A leucine at the end of a helix, just ahead of a loop carrying a glutamate, marks the binding site examined here. The target is an acylphosphatase from Cellvibrionaceae, and the binder is a 117-residue nanobody.

Target sequence: MEIKKGWVSGRVQGVGFRYFTQQTAESLGLEGYAKNLSDGRVEVLLSGPSSRITEAQQALTLGPELARVSSVEWMDVDAESAMAGFRIL

Starting nanobody: EVQLVESGGGLVQPGGSLRLSCAASGGTSSNYVMGWFRQAPGKEREFVAAINMRRGQTAYADSVKGRFTISADNSKNTAYLQMNSLKPEDTAVYYCAKRSLGSYKDWGQGTLVTVSS

Computed backbone of the complex, before any changes:
């Protein structure tokens, strides 16, 4: 079980990106959140098995139909508070 | 209804190359993601590569970056996986799949790739 936090850049707000991230995470059994940032990025937290997180990361690189992802940065995070489900923020 | 047919698998020596094809039929939109996955005996399926068929944007697993290239030919509704510098650990059944709304729901039958001396 791992926790990774990411920042997605590009045309990623107002295009269904957070909903896409939620659907991706739920289909993989991952918990976390997707949050719009004031600078236009989307912050994503993914918690779960490392193989499932890796699959989700690859999906986010492509994004949903209307999004145009220019880059994604990831970092490992240590002990986050327990989180139930996947939240849109 | 979308049907996915893989081809191009076979036996190859380490360091060799293969090109896999995944032809989609029955689909109505070219704006979708086609992915390649692989599963070795006794292991879980793992992601290999994906491409947005219309826009050409790609994603790769770290284990294949620099060796594998995914591409698309929209006129044929076909995705290709060029596999170079093959290693024994690349041995697996390779599946193509179409992604719908964040998950891969349509899958091909698989094509076997064996990398061995």
């Amino acid at each position: 079980m791992e926790i990774k936090k990411g920042w997605v850049s590009g045309r990623v707000q107002g295009v269904g990106f957070r909903y896409f991230t939620q659907q991706t995470a739920e289909s993989l059994g991952l918990e976390g959140y997707a949050k719009n940032l004031s600078d236009g990025r989307v912050e994503v937290l993914l918690s779960g098995p490392s193989s499932r997180i890796t699959e989700a990361q690859q999906a986010l690189t492509l994004g949903p139909e209307l999004a145009r992802v220019s880059s994604v940065e990831w970092m490992d995070v240590d002990a986050e508070s327990a989180m139930a489900g996947f939240r849109i923020l | 209804e979308v049907q996915l047919v893989e081809s191009g698998g076979g036996l190859v020596q380490p360091g060799g190359s293969l090109r896999l094809s995944c032809a989609a039929s029955g689909g109505t939109s070219s704006n979708y993601v086609m992915g390649w996955f692989r599963q070795a005996p006794g292991k879980e399926r793992e992601f290999v590569a994906a491409i947005n068929m219309r826009r050409g944007q790609t994603a790769y697993a770290d284990s294949v970056k620099g060796r594998f290239t995914i591409s698309a030919d929209n006129s044929k509704n076909t995705a290709y996986l060029q596999m170079n510098s093959l290693k024994p650990e690349d041995t697996a059944v390779y599946y193509c799949a179409k992604r719908s709304l964040g998950s891969y729901k349509d899958w091909g039958q698989g094509t076997l790739v064996t990398v061995s001396s």

Every structure and outcome described is a prediction, and none draws on binding measurements. Residues are numbered sequentially along each chain, without an antibody numbering scheme.

The site spans helical stretches of the target (Y19 to L28 and R52 to L62) and a loop (G63 to V69). The starting nanobody meets it with all three CDRs and with its framework, where E44 and R45 form salt bridges to target R52 and E55, respectively. Each mutant is compared with the template, meaning the best design so far. All edits are in the binder.

## Mutant 1: S103W

S103W, in CDR3, ranks far higher than the starting design. The serine only grazes target S27, whereas tryptophan lies against T24, S27 and L28. Its broad ring probably covers a helical surface that serine is too small to reach. Elsewhere, binder S100 gains a backbone-to-backbone hydrogen bond with target E65, binder R45 moves away from the like charge of target R52, and binder A59 loses contact with target T61. This mutant becomes the template.

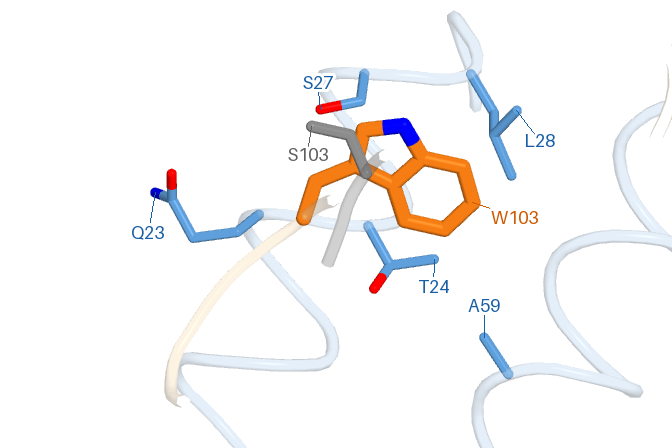
S103W, with the old side chain in gray, the new one in orange and target Q23, T24, S27, L28 and A59 in blue. In every panel, a dashed line is a polar contact in that particular model; the text counts only contacts that most of the models share.

## Mutant 2: Q57K

Q57K, in CDR2, ranks level with the template. Like glutamine, lysine rests against target L62 and hydrogen-bonds to the T61 backbone, and it also reaches the V69 backbone. Binder R99 gains a bond to the backbone of target A59. The added bonds bring no evident advantage, perhaps because burying polar groups costs about as much as they return. The template is unchanged.

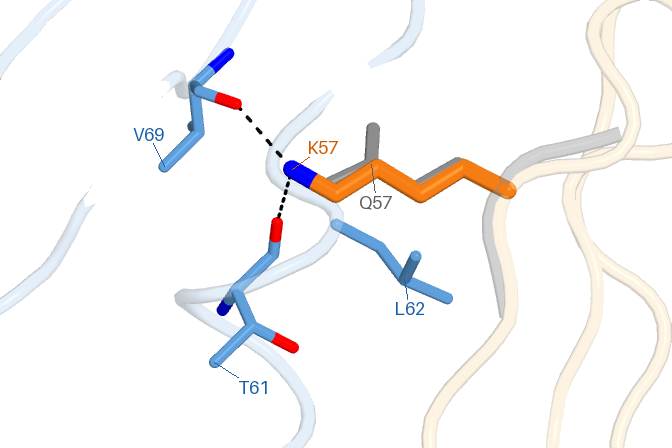
Q57K near target T61, L62 and V69.

## Mutant 3: R55K

With R55K in CDR2, the design underperforms in silico. Arginine hydrogen-bonds to the backbone of target E65 and A67 and lies against R68 despite their shared charge. Lysine keeps those bonds and adds one to the L66 backbone, but leaves R68. Contact from arginine's flat guanidinium group may therefore be worth more than the repulsion costs. R55 stays.

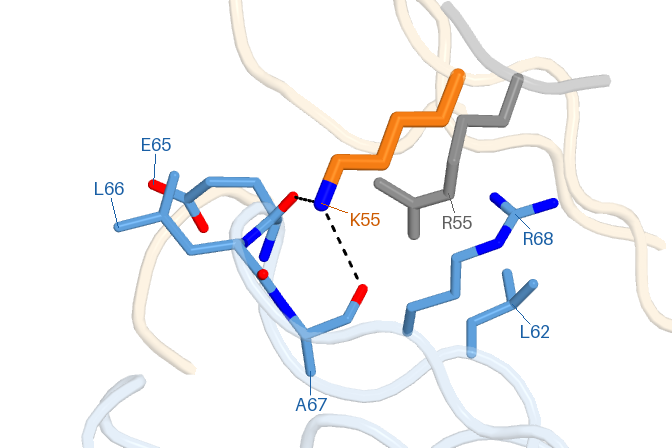
R55K beside target E65, L66, A67 and R68.

## Mutant 4: V33P

V33P, in CDR1, ranks far worse. Valine makes only marginal contact with target L62 and G63, and the proline mutant cannot be placed reliably on the target. Proline removes a backbone NH and restricts the chain, so it may distort the base of CDR1. The edit is discarded.

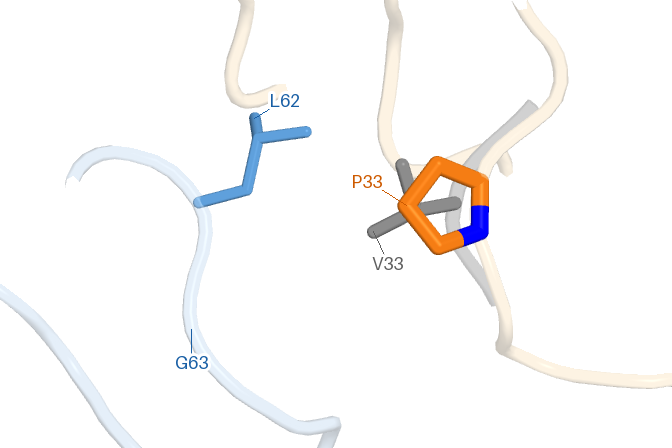
V33P near target L62 and G63.

## Mutant 5: V33I

V33I, at the same CDR1 position, outperforms the template in silico. Isoleucine turns the glancing contact with target L62 into proper nonpolar packing. It retains valine's branch at the β-carbon and adds one carbon, which plausibly closes a small gap. The template now carries I33 and W103.

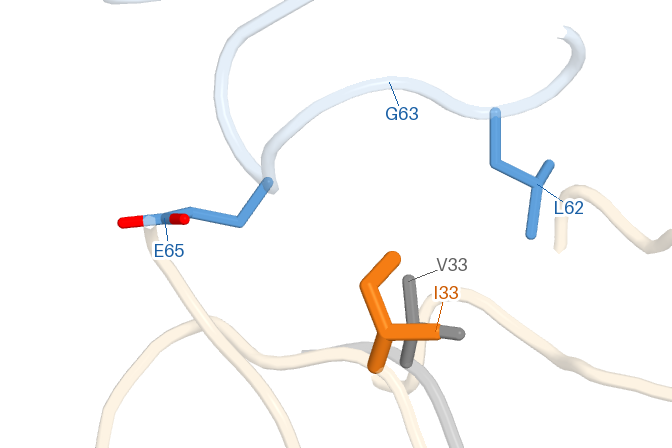
V33I with target L62, G63 and E65.

## Mutant 6: R55Q + G102L

R55Q + G102L, in CDR2 and CDR3, ranks far lower. In the template, R55 lies against target R68 and G102 just brushes target F20 and Q23. The mutant has no dependable binding geometry. Losing the arginine could be responsible, as could crowding a leucine into the space of a glycine, and the two cannot be separated. Neither edit is kept.

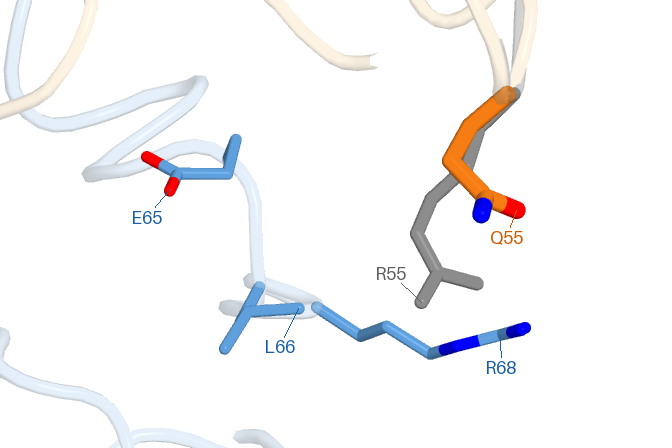
R55Q, laid onto the template's pose, near target E65, L66 and R68.

## Mutant 7: W103S

The CDR3 reversion W103S underperforms by a large margin in silico. In this template, tryptophan contacts target T24, S27, L28 and A59, bridging two helices. With serine, the model no longer settles on a placement, which suggests that the ring anchors the nanobody. W103 is retained.

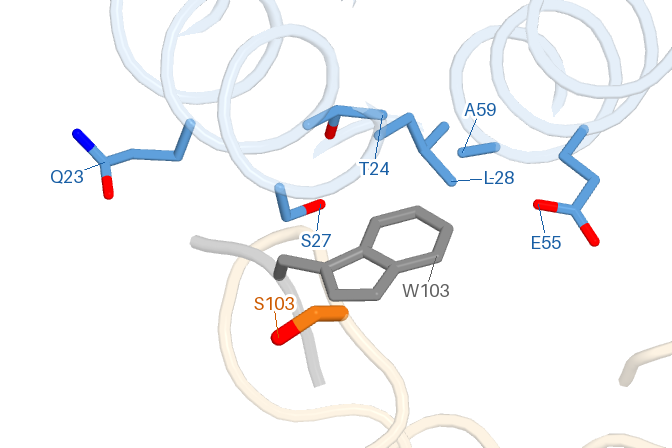
W103S facing target T24, S27, L28 and A59.

## Mutant 8: W103K

W103K in CDR3 ranks far below the template. The tryptophan contacts with target T24, S27, L28 and A59 give way to an uncertain complex. Lysine is long but narrow and charged, so length alone apparently cannot replace a broad ring on this partly nonpolar patch. The template stands.

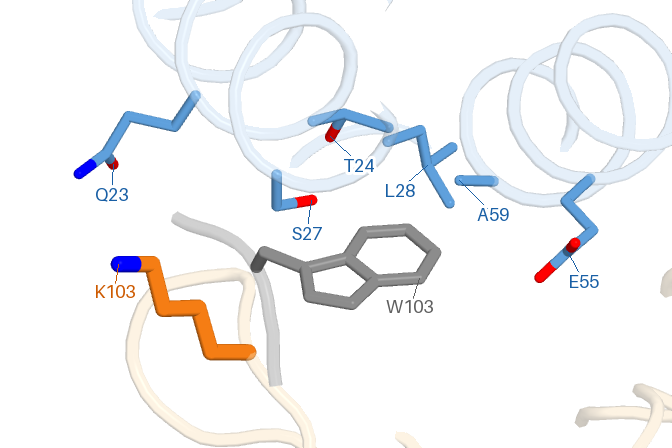
W103K facing target T24, S27, L28 and A59.

## Mutant 9: I33L

For I33L, in CDR1, the ranking is far worse. Isoleucine sits against target L62, but its isomer yields no trustworthy arrangement of the two proteins. Size and hydrophobicity are essentially the same, so shape is the likely cause: leucine branches one carbon farther out than isoleucine or valine. I33 stays.

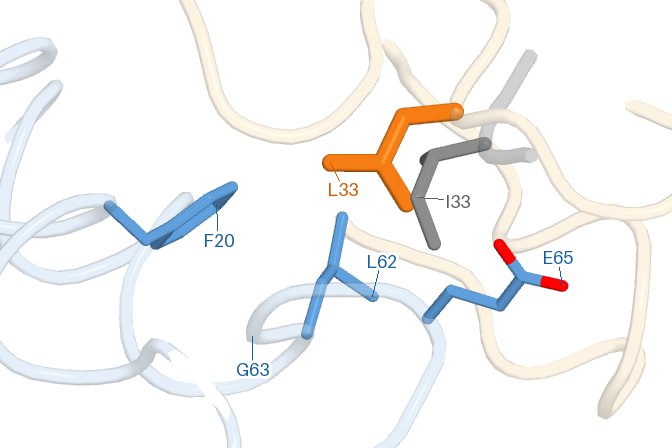
I33L among target F20, L62, G63 and E65.

## Mutant 10: I51P

I51P, in CDR2, ranks far lower than the template. The isoleucine scarcely reaches target L62, so lost contact does little to explain why the mutant's position on the target becomes uncertain. Proline more likely disturbs the strand leading into the CDR2 loop. The edit is dropped.

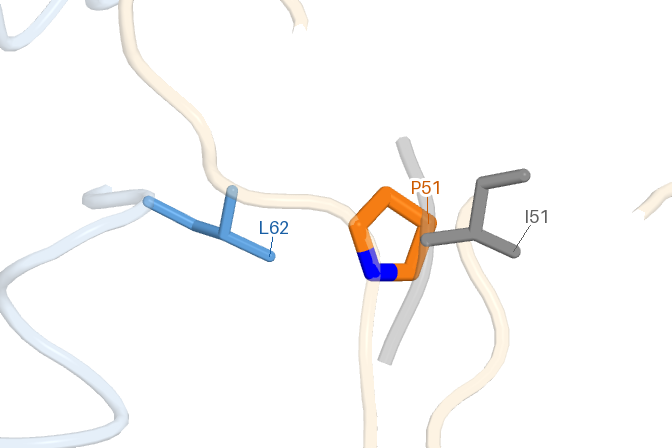
I51P, laid onto the template's pose, near target L62.

## Mutant 11: S100I

S100I, in CDR3, underperforms heavily in silico. Serine makes slight contact with target P64 and E65, and the isoleucine mutant forms a backbone-to-backbone hydrogen bond with E65. These contacts do not explain the decline. A bulky nonpolar side chain may be poorly suited to a position beside the glutamate. S100 remains.

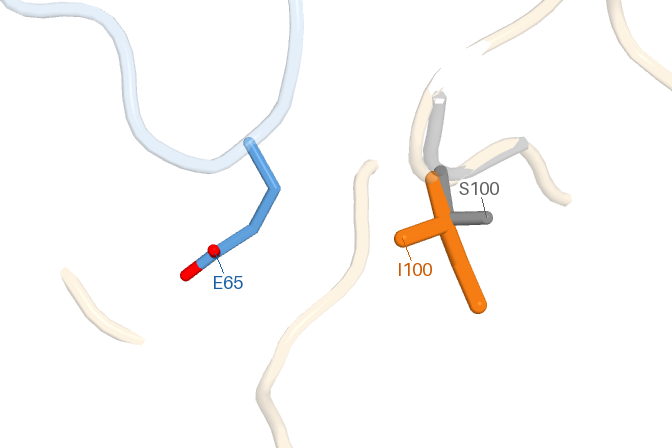
S100I next to target E65.

## Mutant 12: N31Q + L101F

Together, N31Q + L101F, in CDR1 and CDR3, rank far worse. N31 rests against target E65, whereas the longer glutamine only skims E65 and L66. Phenylalanine keeps the contact that L101 makes with target Y19 but lacks its backbone hydrogen bond to E65. Both positions thus loosen their hold on the same glutamate, a possible cause that cannot be assigned to either edit alone. The template is unchanged.

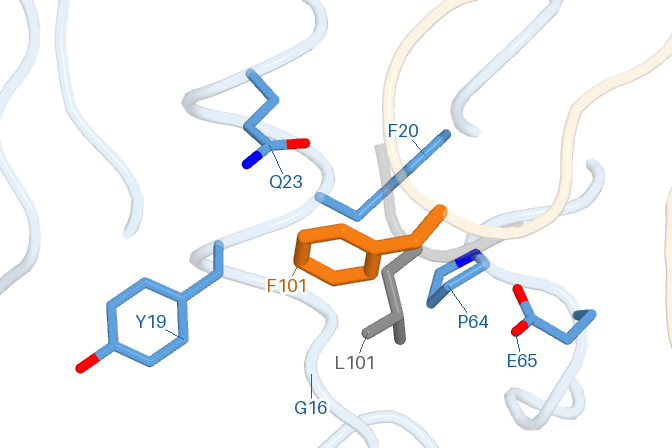
L101F with target Y19, F20, Q23, P64 and E65.

## Mutant 13: W103A

With W103A in CDR3, the design ranks far lower. Alanine is nonpolar, but its methyl group cannot span target T24, S27, L28 and A59 as tryptophan does, and the predicted complex is unreliable. Nonpolar character without surface area seems insufficient. The template keeps W103.

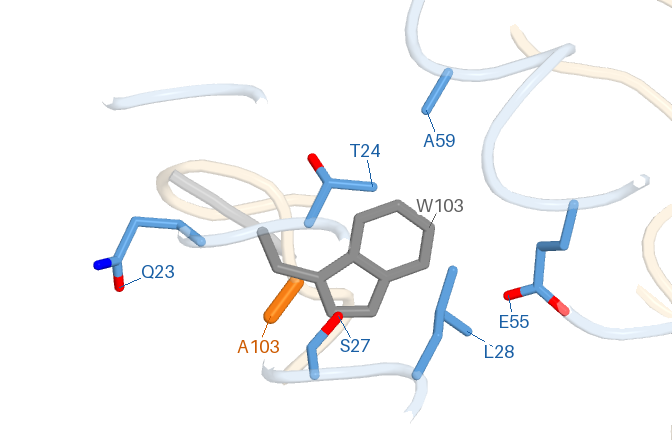
W103A facing target T24, S27, L28 and A59.

## Mutant 14: W103G

W103G also underperforms sharply in silico. It removes the side chain that covers target T24, S27, L28 and A59, and no credible placement emerges. Glycine may loosen CDR3 as well, but the similar results for serine, lysine and alanine point to the missing ring. The edit is not adopted.

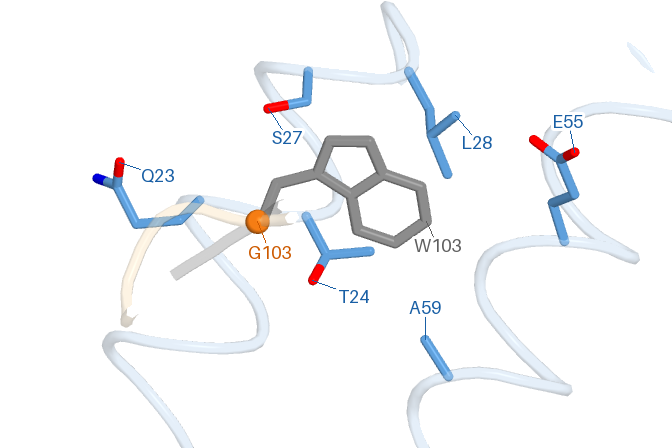
W103G, laid onto the template's pose, facing target T24, S27, L28 and A59.

## Mutant 15: R99H

R99H, in CDR3, ranks far below the template. Arginine lies against target F20 and hydrogen-bonds to the G63 backbone, linking helix and loop. The histidine mutant cannot be positioned with confidence. Shorter and mostly uncharged, histidine probably cannot serve both partners. R99 stays.

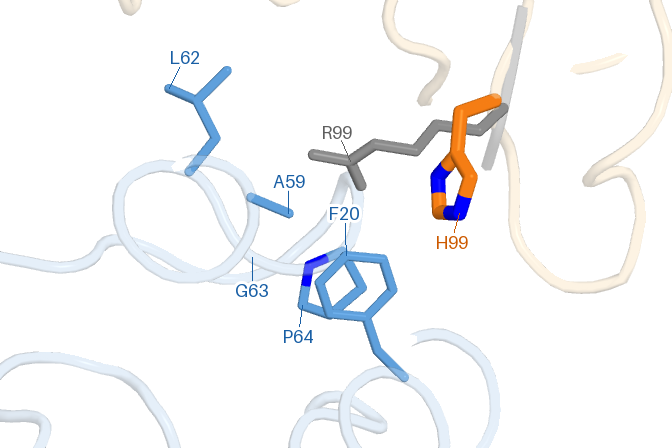
R99H, laid onto the template's pose, near target F20, L62, G63 and P64.

## Mutant 16: R99F + S100E

The adjacent CDR3 edits R99F + S100E rank far worse. The template's contacts, R99 with target F20 and G63 and S100 lightly with P64 and E65, are replaced by a poorly defined interface. A phenylalanine side chain cannot donate the hydrogen bond to G63, and the new glutamate may be repelled by target E65. Either could contribute, and both are discarded.

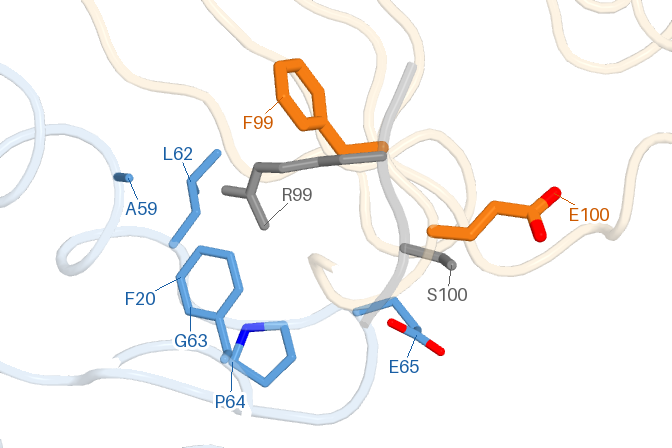
R99F + S100E, laid onto the template's pose, near target F20, G63, P64 and E65.

## Mutant 17: Q57T + W103S

Q57T + W103S, in CDR2 and CDR3, ranks far lower. The edits replace a glutamine resting on target L62 and the tryptophan covering T24, S27, L28 and A59, and the binding geometry is left unresolved. W103S does this by itself, so little can be learned about threonine except that it does not compensate. The template stands.

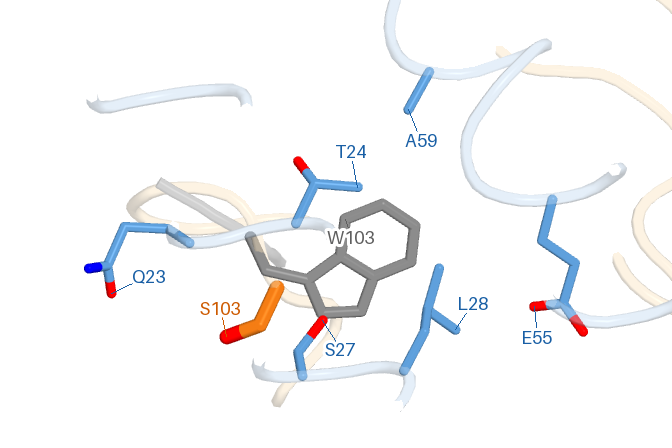
W103S facing target T24, S27, L28 and A59.

## Mutant 18: Q57K + L101G

Q57K + L101G, in CDR2 and CDR3, outperforms the template in silico. Lysine preserves the contact with target L62 and adds hydrogen bonds to the T61 and V69 backbone. Glycine gives up leucine's contact with target Y19 but keeps the backbone bond to E65. Binder I33 now lies against E65, and binder S100 hydrogen-bonds to it.

A more flexible CDR3 may settle more closely around this glutamate. Q57K alone made no difference on an earlier template, but L101G is never tested alone, so the gain belongs to the pair. Both edits enter the template.

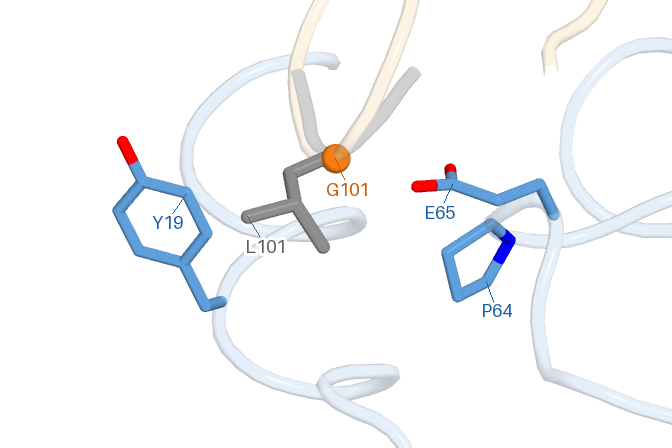
L101G near target Y19, P64 and E65.

## Mutant 19: I33V

The CDR1 reversion I33V ranks lower. Isoleucine contacts target E65 in this template, while the shorter valine only grazes L62. As with V33I, the extra carbon appears to help fill the space at the start of the target loop. I33 is retained.

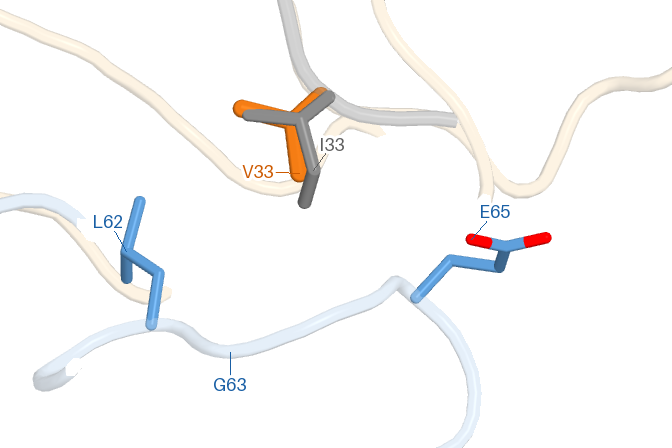
I33V with target L62, G63 and E65.

## Overall result

The best design is mutant 18, which carries V33I + Q57K + L101G + S103W. It ranks far higher than the starting nanobody, and its interface is predicted with confidence.

Final nanobody: EVQLVESGGGLVQPGGSLRLSCAASGGTSSNYIMGWFRQAPGKEREFVAAINMRRGKTAYADSVKGRFTISADNSKNTAYLQMNSLKPEDTAVYYCAKRSGGWYKDWGQGTLVTVSS

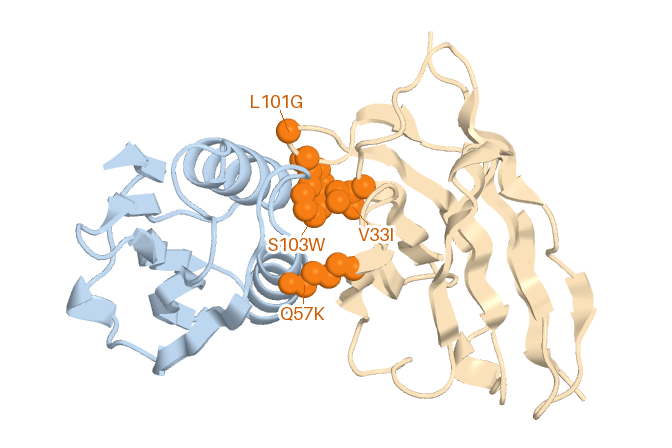
The final complex, with the target in pale blue, the binder in pale orange and side chains that differ from the start as orange spheres.

## What the target asks of a binder

The predictions favor a large aromatic side chain over target T24, S27 and L28, supplied by binder W103. Beside target L62 and E65, they favor a β-branched nonpolar residue at binder position 33, with isoleucine ahead of valine. Arginine is preferred at binder position 99, joining target F20 to the G63 backbone, and at position 55, against target R68 and the loop backbone.

Target E65 is best served in these models by compact neighbors: binder N31, N52, S100 and G101. The last is supported only in combination with K57, which bonds to the backbone of target T61 and V69. In the framework, binder E44 pairs with target R52 and F47 contacts target E55 and Q58, although neither position is varied.

The predictions disfavor small or charged replacements for W103, leucine at 33, proline at 33 or 51, lysine at 55, histidine at 99 and isoleucine at 100. Larger side chains at 31, 101 and 102 are suspect, but appear only in paired edits. Added hydrogen bonds alone do not assure stronger predicted binding, and the clearest gains come from side chains that fit the surface closely.